The target is an aldehyde dehydrogenase from Beijerinckiaceae: MAEKRVVDEGNQDDMGRILGYYVYADTEIWFEDDKVSRKDGPAVITPDGVERYYVNGKEITVEVRDFFAEHRWNPKKALSTPEKVAAFQEKFCK

The starting antibody Fv, numbered sequentially along each chain: VH: QVQLQESGAEVMKPGASVKISCKATGYTFTDNFMEWMKQRPGGGLEYIGEILTNLGVAYYNEKFKGKATFTADTSSNTAYMQLSSLTSEDSAVYYCARRYRKDAYWGQGTTLTVSS VL: DIELTQSPATLSVTPGDSVSLSCRASQSVGKSLHWYQQKSHEPPRLLIKYTSNLASGIPSRFSGSGSGTDFTLSINSVETEDFGMYFCGQTLRFPITFGGGTKLEIK

Predicted structure:
Amino acid sequence: MAEKRVVDEGNQDDMGRILGYYVYADTEIWFEDDKVSRKDGPAVITPDGVERYYVNGKEITVEVRDFFAEHRWNPKKALSTPEKVAAFQEKFCK
Amino acid sequence: QVQLQESGAEVMKPGASVKISCKATGYTFTDNFMEWMKQRPGGGLEYIGEILTNLGVAYYNEKFKGKATFTADTSSNTAYMQLSSLTSEDSAVYYCARRYRKDAYWGQGTTLTVSS
Amino acid sequence: DIELTQSPATLSVTPGDSVSLSCRASQSVGKSLHWYQQKSHEPPRLLIKYTSNLASGIPSRFSGSGSGTDFTLSINSVETEDFGMYFCGQTLRFPITFGGGTKLEIK
């Protein structure tokens, strides 16, 4: 089960080192097995709502957006049902 | 070796537009941040904004919305900043810069002079 | 936007002197305050990241301290190559903002 952490003034340096770039306060990041990872949604959400996808520590945002486009899923609701989540996991989480 | 190479100095008239380029070498564009800064002569640095180059998503400092537009071409590893409706207040050195893990990398700067 | 105020604007010193440069933020930036050096006709160079961590290749005579709103860059025994401009910058909150700079010049 992925655990959400929120970037604040106390952890920003640690989060930036893990991601490889600066992350602003109020960024939400999901972790599983000590890696940036989320299997039922975006793993990084910026304060202005940009969504980035990671599984097992690897960013797959472009691949995921291509997958959503291929299935003609609305990116804002792409993983809104168990069926869509299962398809996502079959494609990216094996 | 990471290197950011900017386009050459520009002299422009008021009201024109200019497009500054920033070509990245020595890393893959998939790390995907390019930041832009402005520095007036003898002055401090101003952050214009940044672009996530693989996503085409740009973040603009409110001060520069409508003035600056960021684009990127991943096939050529080049980021672009267009400045519109130029005035003398736009005369400055412009830097592209990259946040990358533990370090920062800056281009050599592009000097823009806007005069009649 | 978080405003960063640097003081003094100019600091005239002799090589070998030790100096401290101040940066104050209009609201807390935690430890997300960085220091940059800029010599004439060059882009800025990162000196210290996250308040106190020296960047790669930066001499140990540079050090940083502070937290929240009040930060200091210290140079122990200034060398001739240290003269130039020094900027602080914060990255906790968008937009990234910079101080107005302190010029370190030879007396």

All structures and binding outcomes here are computed predictions, not assay results.

## Trial 1

Problem: VH Y59→N replaces a CDR-H2 tyrosine resting against target D48 and V50. Is the variant predicted to bind more strongly or more weakly than its parent, the starting design?

Solution: Far more weakly, so the parent stays. No reliable bound structure emerges, leaving no contacts to explain the loss.

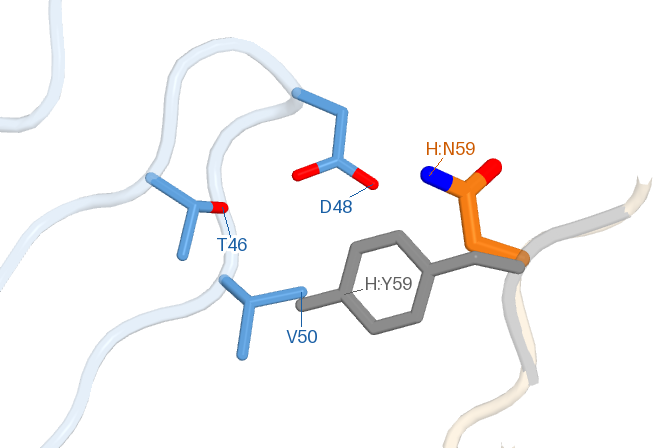
VH Y59→N laid onto the parent's pose, with the old side chain gray, the new one orange and target T46, D48 and V50 blue. Only one of the repeated predictions is pictured each time, with dashes for its possible hydrogen bonds; the description keeps to bonds found in a majority of the models.

## Trial 2

Problem: VL S28→W replaces a CDR-L1 serine that hydrogen-bonds to target E9. Only gains in predicted binding are kept. Does this qualify?

Solution: No, predicted binding drops sharply. The complex cannot be modelled with confidence. Tryptophan removes the hydroxyl that engages the carboxylate and may be too bulky here.

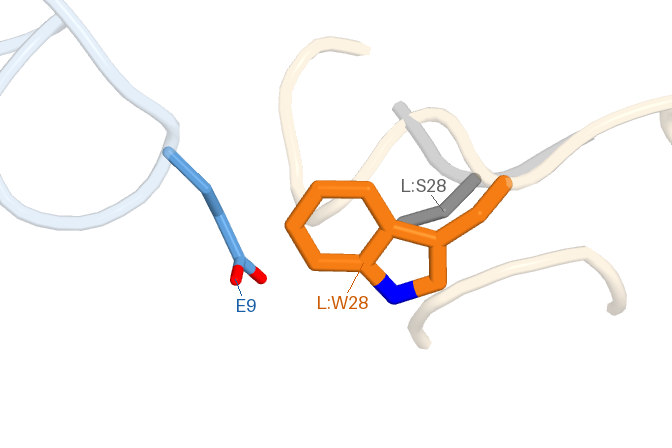
VL S28→W beside target E9.

## Trial 3

Problem: VH F33→P replaces a CDR-H1 phenylalanine that only grazes target Y21, Y22 and R52. How does predicted affinity compare with the parent's?

Solution: It is higher, and the variant becomes the parent. Proline packs against target Y21. VH N54 gains a hydrogen bond to target E59, VH R101 gains a salt bridge to target D13, and VH L55 shifts from target R65 to R52. The smaller ring may let neighboring loops settle closer.

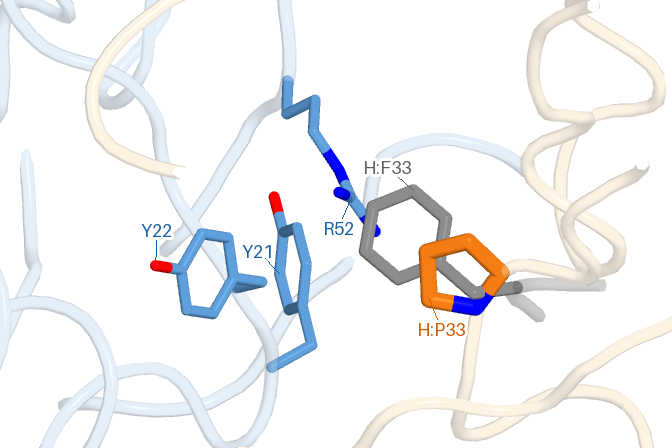
VH F33→P with target Y21, Y22 and R52.

## Trial 4

Problem: VL S28→D + VL T91→S replaces the serine bonded to target E9 and a CDR-L3 threonine that touches target Y22 and bonds through its backbone to target Q12. Is stronger or weaker binding expected?

Solution: Much weaker, and the parent stands. VL S91 keeps both contacts, but VL D28 puts a negative charge beside target E9. VH also loses contacts with target D13, G20 and R52. Charge repulsion is a likely cause, though neither replacement is tested alone.

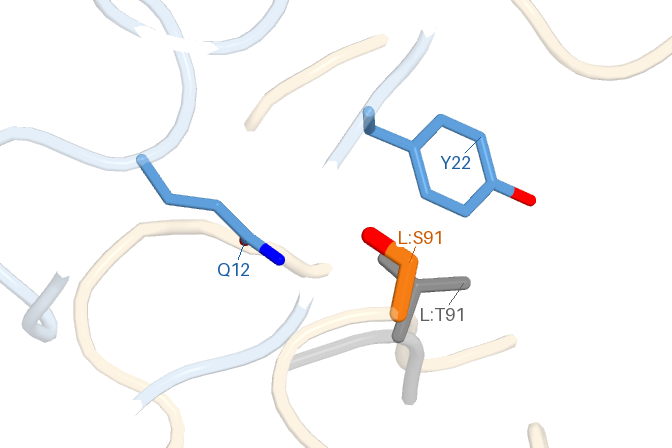
VL T91→S with target Q12 and Y22.

## Trial 5

Problem: VL F94→W enlarges a CDR-L3 ring lying against target Y24. Does it earn a place by improving predicted binding?

Solution: It does not; predicted binding falls. Tryptophan still meets target Y24, but VH E50 stops packing there, and VH N54 and L55 lose contacts with target E59 and R52, respectively. The larger ring may displace CDR-H2.

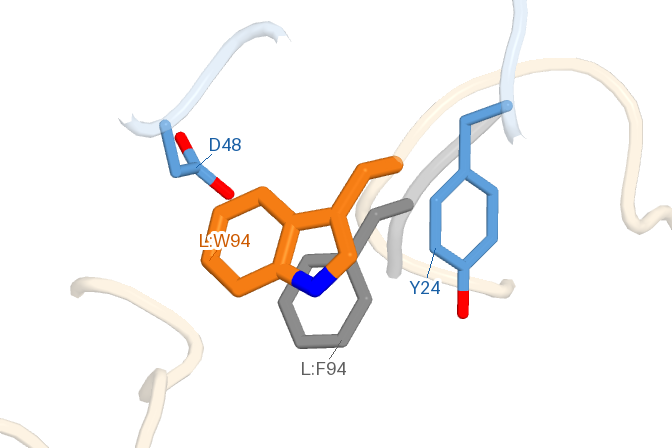
VL F94→W with target Y24 and D48.

## Trial 6

Problem: VH R99→G + VL F94→W removes a CDR-H3 side chain that brushes target Y22 and again enlarges the ring on target Y24. How does modelled affinity compare?

Solution: It falls short of the parent's, so neither is kept. Glycine makes no lasting contact. Tryptophan stays on target Y24, while VH E50 loses both its bond and its packing there, and VH N54 releases target E59. Since tryptophan alone is unfavorable, glycine's share is unclear.

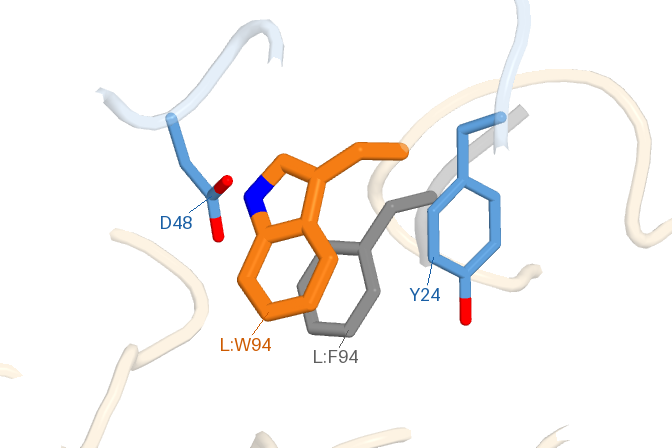
VL F94→W in the double variant, with target Y24 and D48.

## Trial 7

Problem: VL G30→L + VL F94→P replaces a CDR-L1 glycine whose backbone bonds to target E9, along with the ring on target Y24. Is the predicted binder stronger or weaker?

Solution: Far weaker, and the parent remains. No trustworthy pose is found. Leucine may distort a loop that relies on glycine's flexibility, and proline gives up an aromatic surface; either could be responsible.

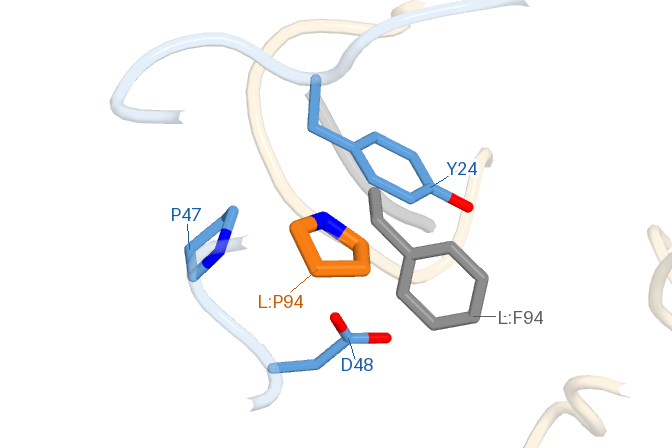
VL F94→P with target Y24, P47 and D48.

## Trial 8

Problem: Consider VH R101→Q + VL T51→A. The CDR-H3 arginine forms a salt bridge with target D13 and lies against target G16 and the positively charged R17. The CDR-L2 threonine has no stable target contact. Does the pair qualify as a predicted improvement?

Solution: It does, and becomes the parent. Glutamine keeps the packing on target G16 and R17, while alanine stays out of contact. Relief of repulsion from target R17 plausibly outweighs the lost salt bridge, although an indirect effect of alanine cannot be excluded.

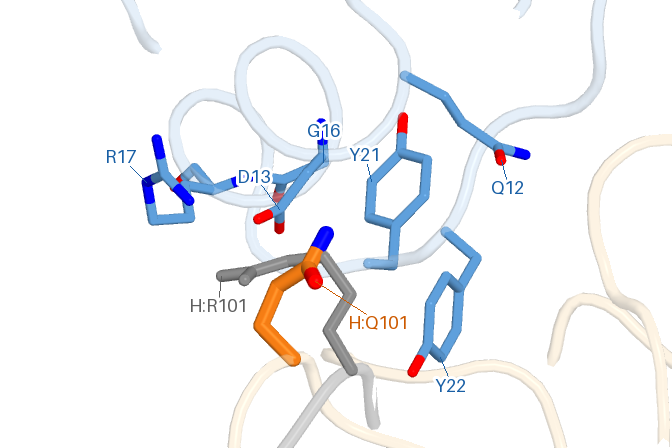
VH R101→Q with target Q12, D13, G16, R17, Y21 and Y22.

## Trial 9

Problem: VH E50→W + VH Y100→I replaces a CDR-H2 glutamate that packs and hydrogen-bonds with target Y24, and a CDR-H3 tyrosine touching target G20. Where does predicted affinity stand against the parent's?

Solution: Far below it, so both are dropped. The binding geometry is uncertain. Tryptophan probably crowds target Y24 while removing its hydrogen-bond acceptor, but isoleucine may contribute too.

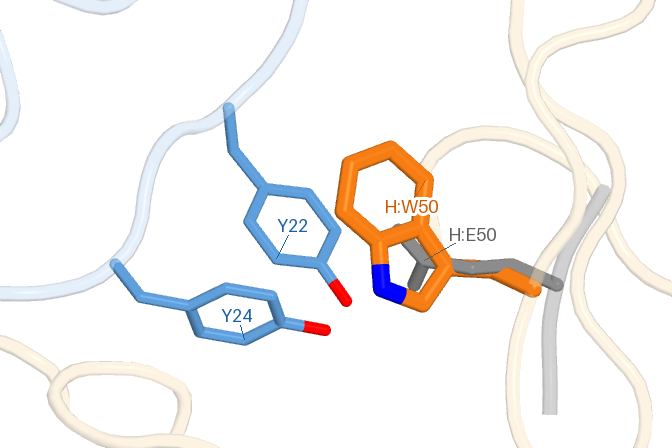
VH E50→W with target Y22 and Y24.

## Trial 10

Problem: VH N54→F + VL V29→S replaces the CDR-H2 asparagine bonded to target E59 and a CDR-L1 valine that scarcely reaches target E9. Does predicted binding strengthen or weaken?

Solution: It weakens greatly, leaving the parent unchanged. Phenylalanine rests against target R52 and E59 without the hydrogen bond, and serine has no persistent contact. That charged patch may prefer a polar partner, or the valine may support its loop's shape.

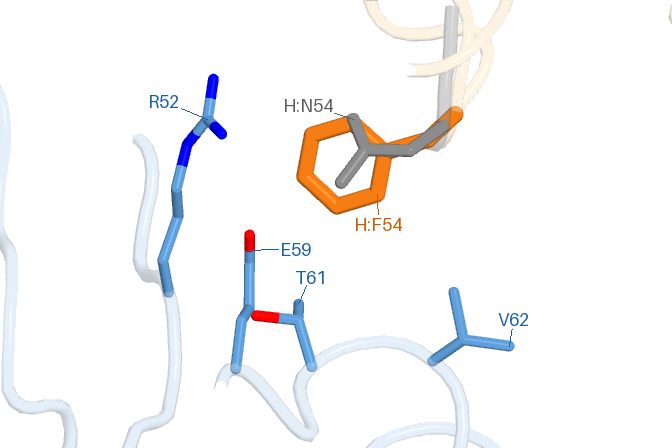
VH N54→F with target R52, E59, T61 and V62.

## Trial 11

Problem: VH R99→K replaces the arginine packed against target Y22, preserving its charge. Is it worth keeping on predicted binding?

Solution: Yes, predicted binding rises, giving a new parent. Lysine lies against target Y21 and Y22 and hydrogen-bonds to target Y24 and the Y22 backbone. VL Y50 and T91 also gain contacts with target Q12. The compact amine seems to fit among these tyrosines better than a broad guanidinium group.

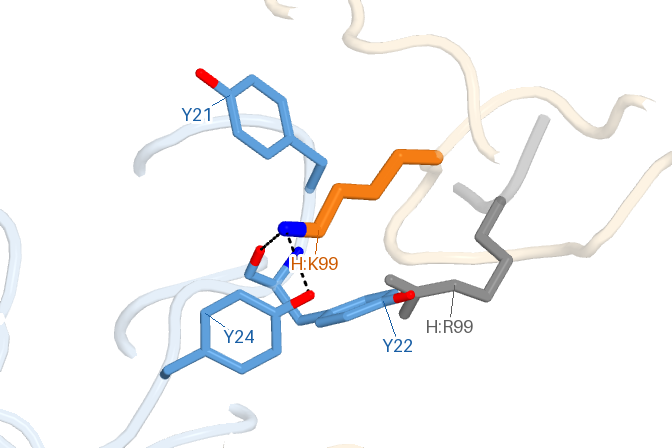
VH R99→K with target Y21, Y22 and Y24.

## Trial 12

Problem: VH E50→Q + VH Y100→V neutralizes the glutamate bonded to target Y24 and shrinks a tyrosine now just skimming target G20, Y21 and Y22. How does computed affinity compare?

Solution: It falls far short, and the parent is retained. Glutamine hardly reaches target Y24, and valine only brushes target Y22. VH K99 and Q101 lose packing on target Y21, and VH Q101 loses a bond to the target D13 backbone, though VH L55 gains contact with target R52. The carboxylate may organize this region, or a β-branched residue at VH 100 may strain CDR-H3. Like trial 9, this pair cannot separate the two.

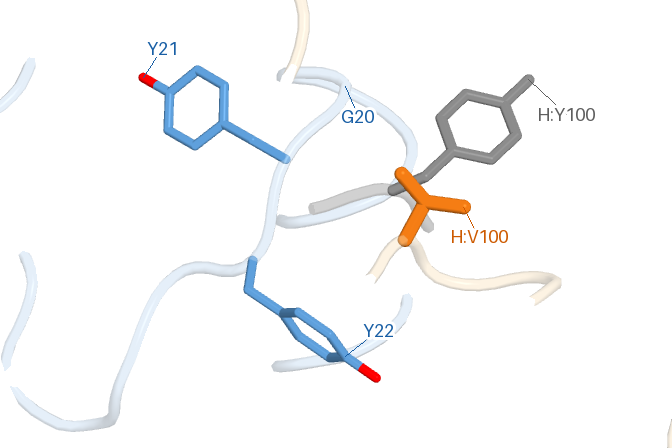
VH Y100→V with target G20, Y21 and Y22.

## Trial 13

Problem: VH Y59→G + VL T91→N removes the ring on target D48 and V50 and replaces a threonine that touches target Y22 and bonds to target Q12 through both backbone and side chain. Is predicted binding stronger or weaker?

Solution: Neither; it is about equal, and the parent stays. Glycine loses contact, while asparagine keeps the backbone bond and the packing. The ring appears dispensable here, so lost packing alone is a doubtful explanation for trial 1.

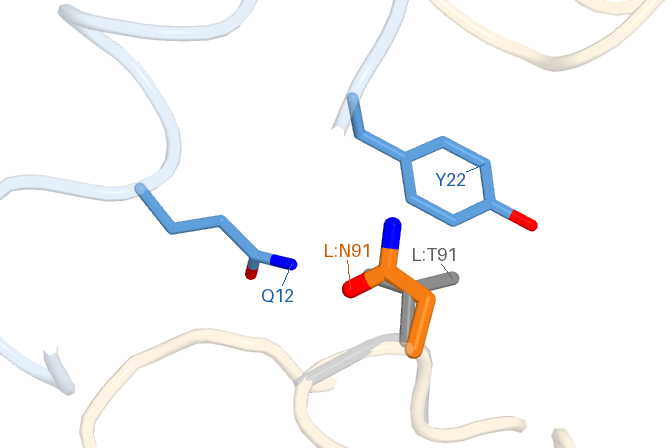
VL T91→N with target Q12 and Y22.

## Trial 14

Problem: VH Y59→M + VH Y100→S replaces the tyrosine on target D48 and V50 and the one skimming target G20, Y21 and Y22. Does the pair clear the bar of better predicted binding?

Solution: It does, and both are carried forward. Methionine packs against target D48, and serine remains at the fringe. With no new interaction evident, the contacts do not explain the gain or assign it to either replacement.

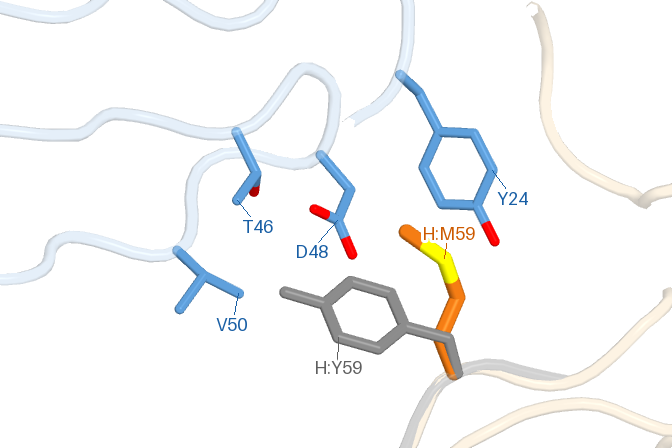
VH Y59→M with target Y24, T46, D48 and V50.

## Trial 15

Problem: VL I96→L reshapes a CDR-L3 side chain resting on target Y22. How does expected affinity compare with the parent's?

Solution: It matches closely, so the parent is kept. Leucine touches target Y22 and Y24, and VH Y47 gains a hydrogen bond to target Y24. Either aliphatic shape seems to fit, and the added contacts bring no clear benefit.

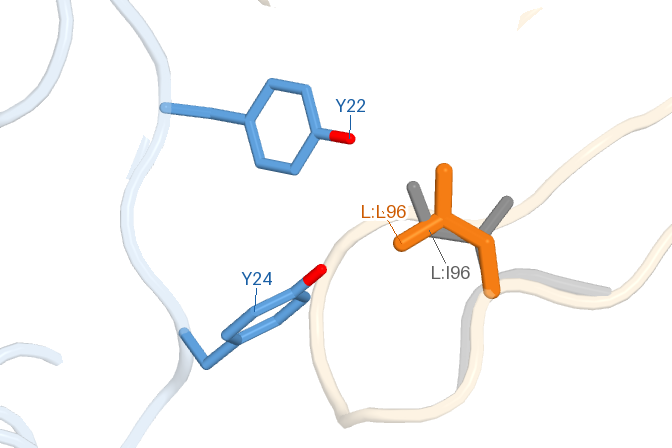
VL I96→L with target Y22 and Y24.

## The final design

The best design comes from trial 14 and is predicted to bind far better than the start, with a confidently modelled interface. It carries VH F33→P + VH Y59→M + VH R99→K + VH Y100→S + VH R101→Q + VL T51→A.

Its sequence: VH: QVQLQESGAEVMKPGASVKISCKATGYTFTDNPMEWMKQRPGGGLEYIGEILTNLGVAMYNEKFKGKATFTADTSSNTAYMQLSSLTSEDSAVYYCARKSQKDAYWGQGTTLTVSS VL: DIELTQSPATLSVTPGDSVSLSCRASQSVGKSLHWYQQKSHEPPRLLIKYASNLASGIPSRFSGSGSGTDFTLSINSVETEDFGMYFCGQTLRFPITFGGGTKLEIK

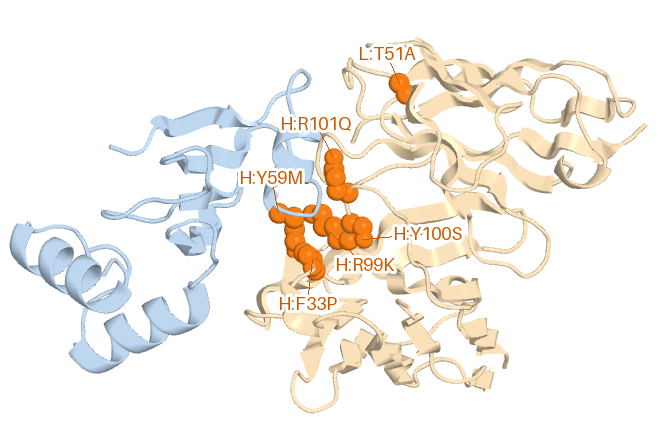
The final complex, with the target pale blue, the binder pale orange and side chains that differ from the start as orange spheres.

The predictions favor a close fit around target Y21, Y22 and Y24. VH P33 and K99 and VL F94 and I96 supply packing, while the carboxylates of VH E35 and E50 supply hydrogen bonds. Proline is preferred to phenylalanine at VH 33, lysine to arginine at VH 99, and phenylalanine to tryptophan at VL 94.

Around that center, they favor neutral polar partners: VH Q101 between target D13 and R17, VH N54 at target E59, and VL S28 and S32 at target E9 and Q12. The backbones of VL G30, T91 and L92 bond to target E9, Q12 and A25, respectively, and VL R93 pairs with target D26. VH 59 and 100 need not be aromatic.

They disfavor tryptophan at VL 28 or 94 and asparagine at VH 59. Paired replacements also suggest, less certainly, avoiding like charges beside target E9 or R17 and keeping the hydrogen bonds of VH E50 and N54 intact.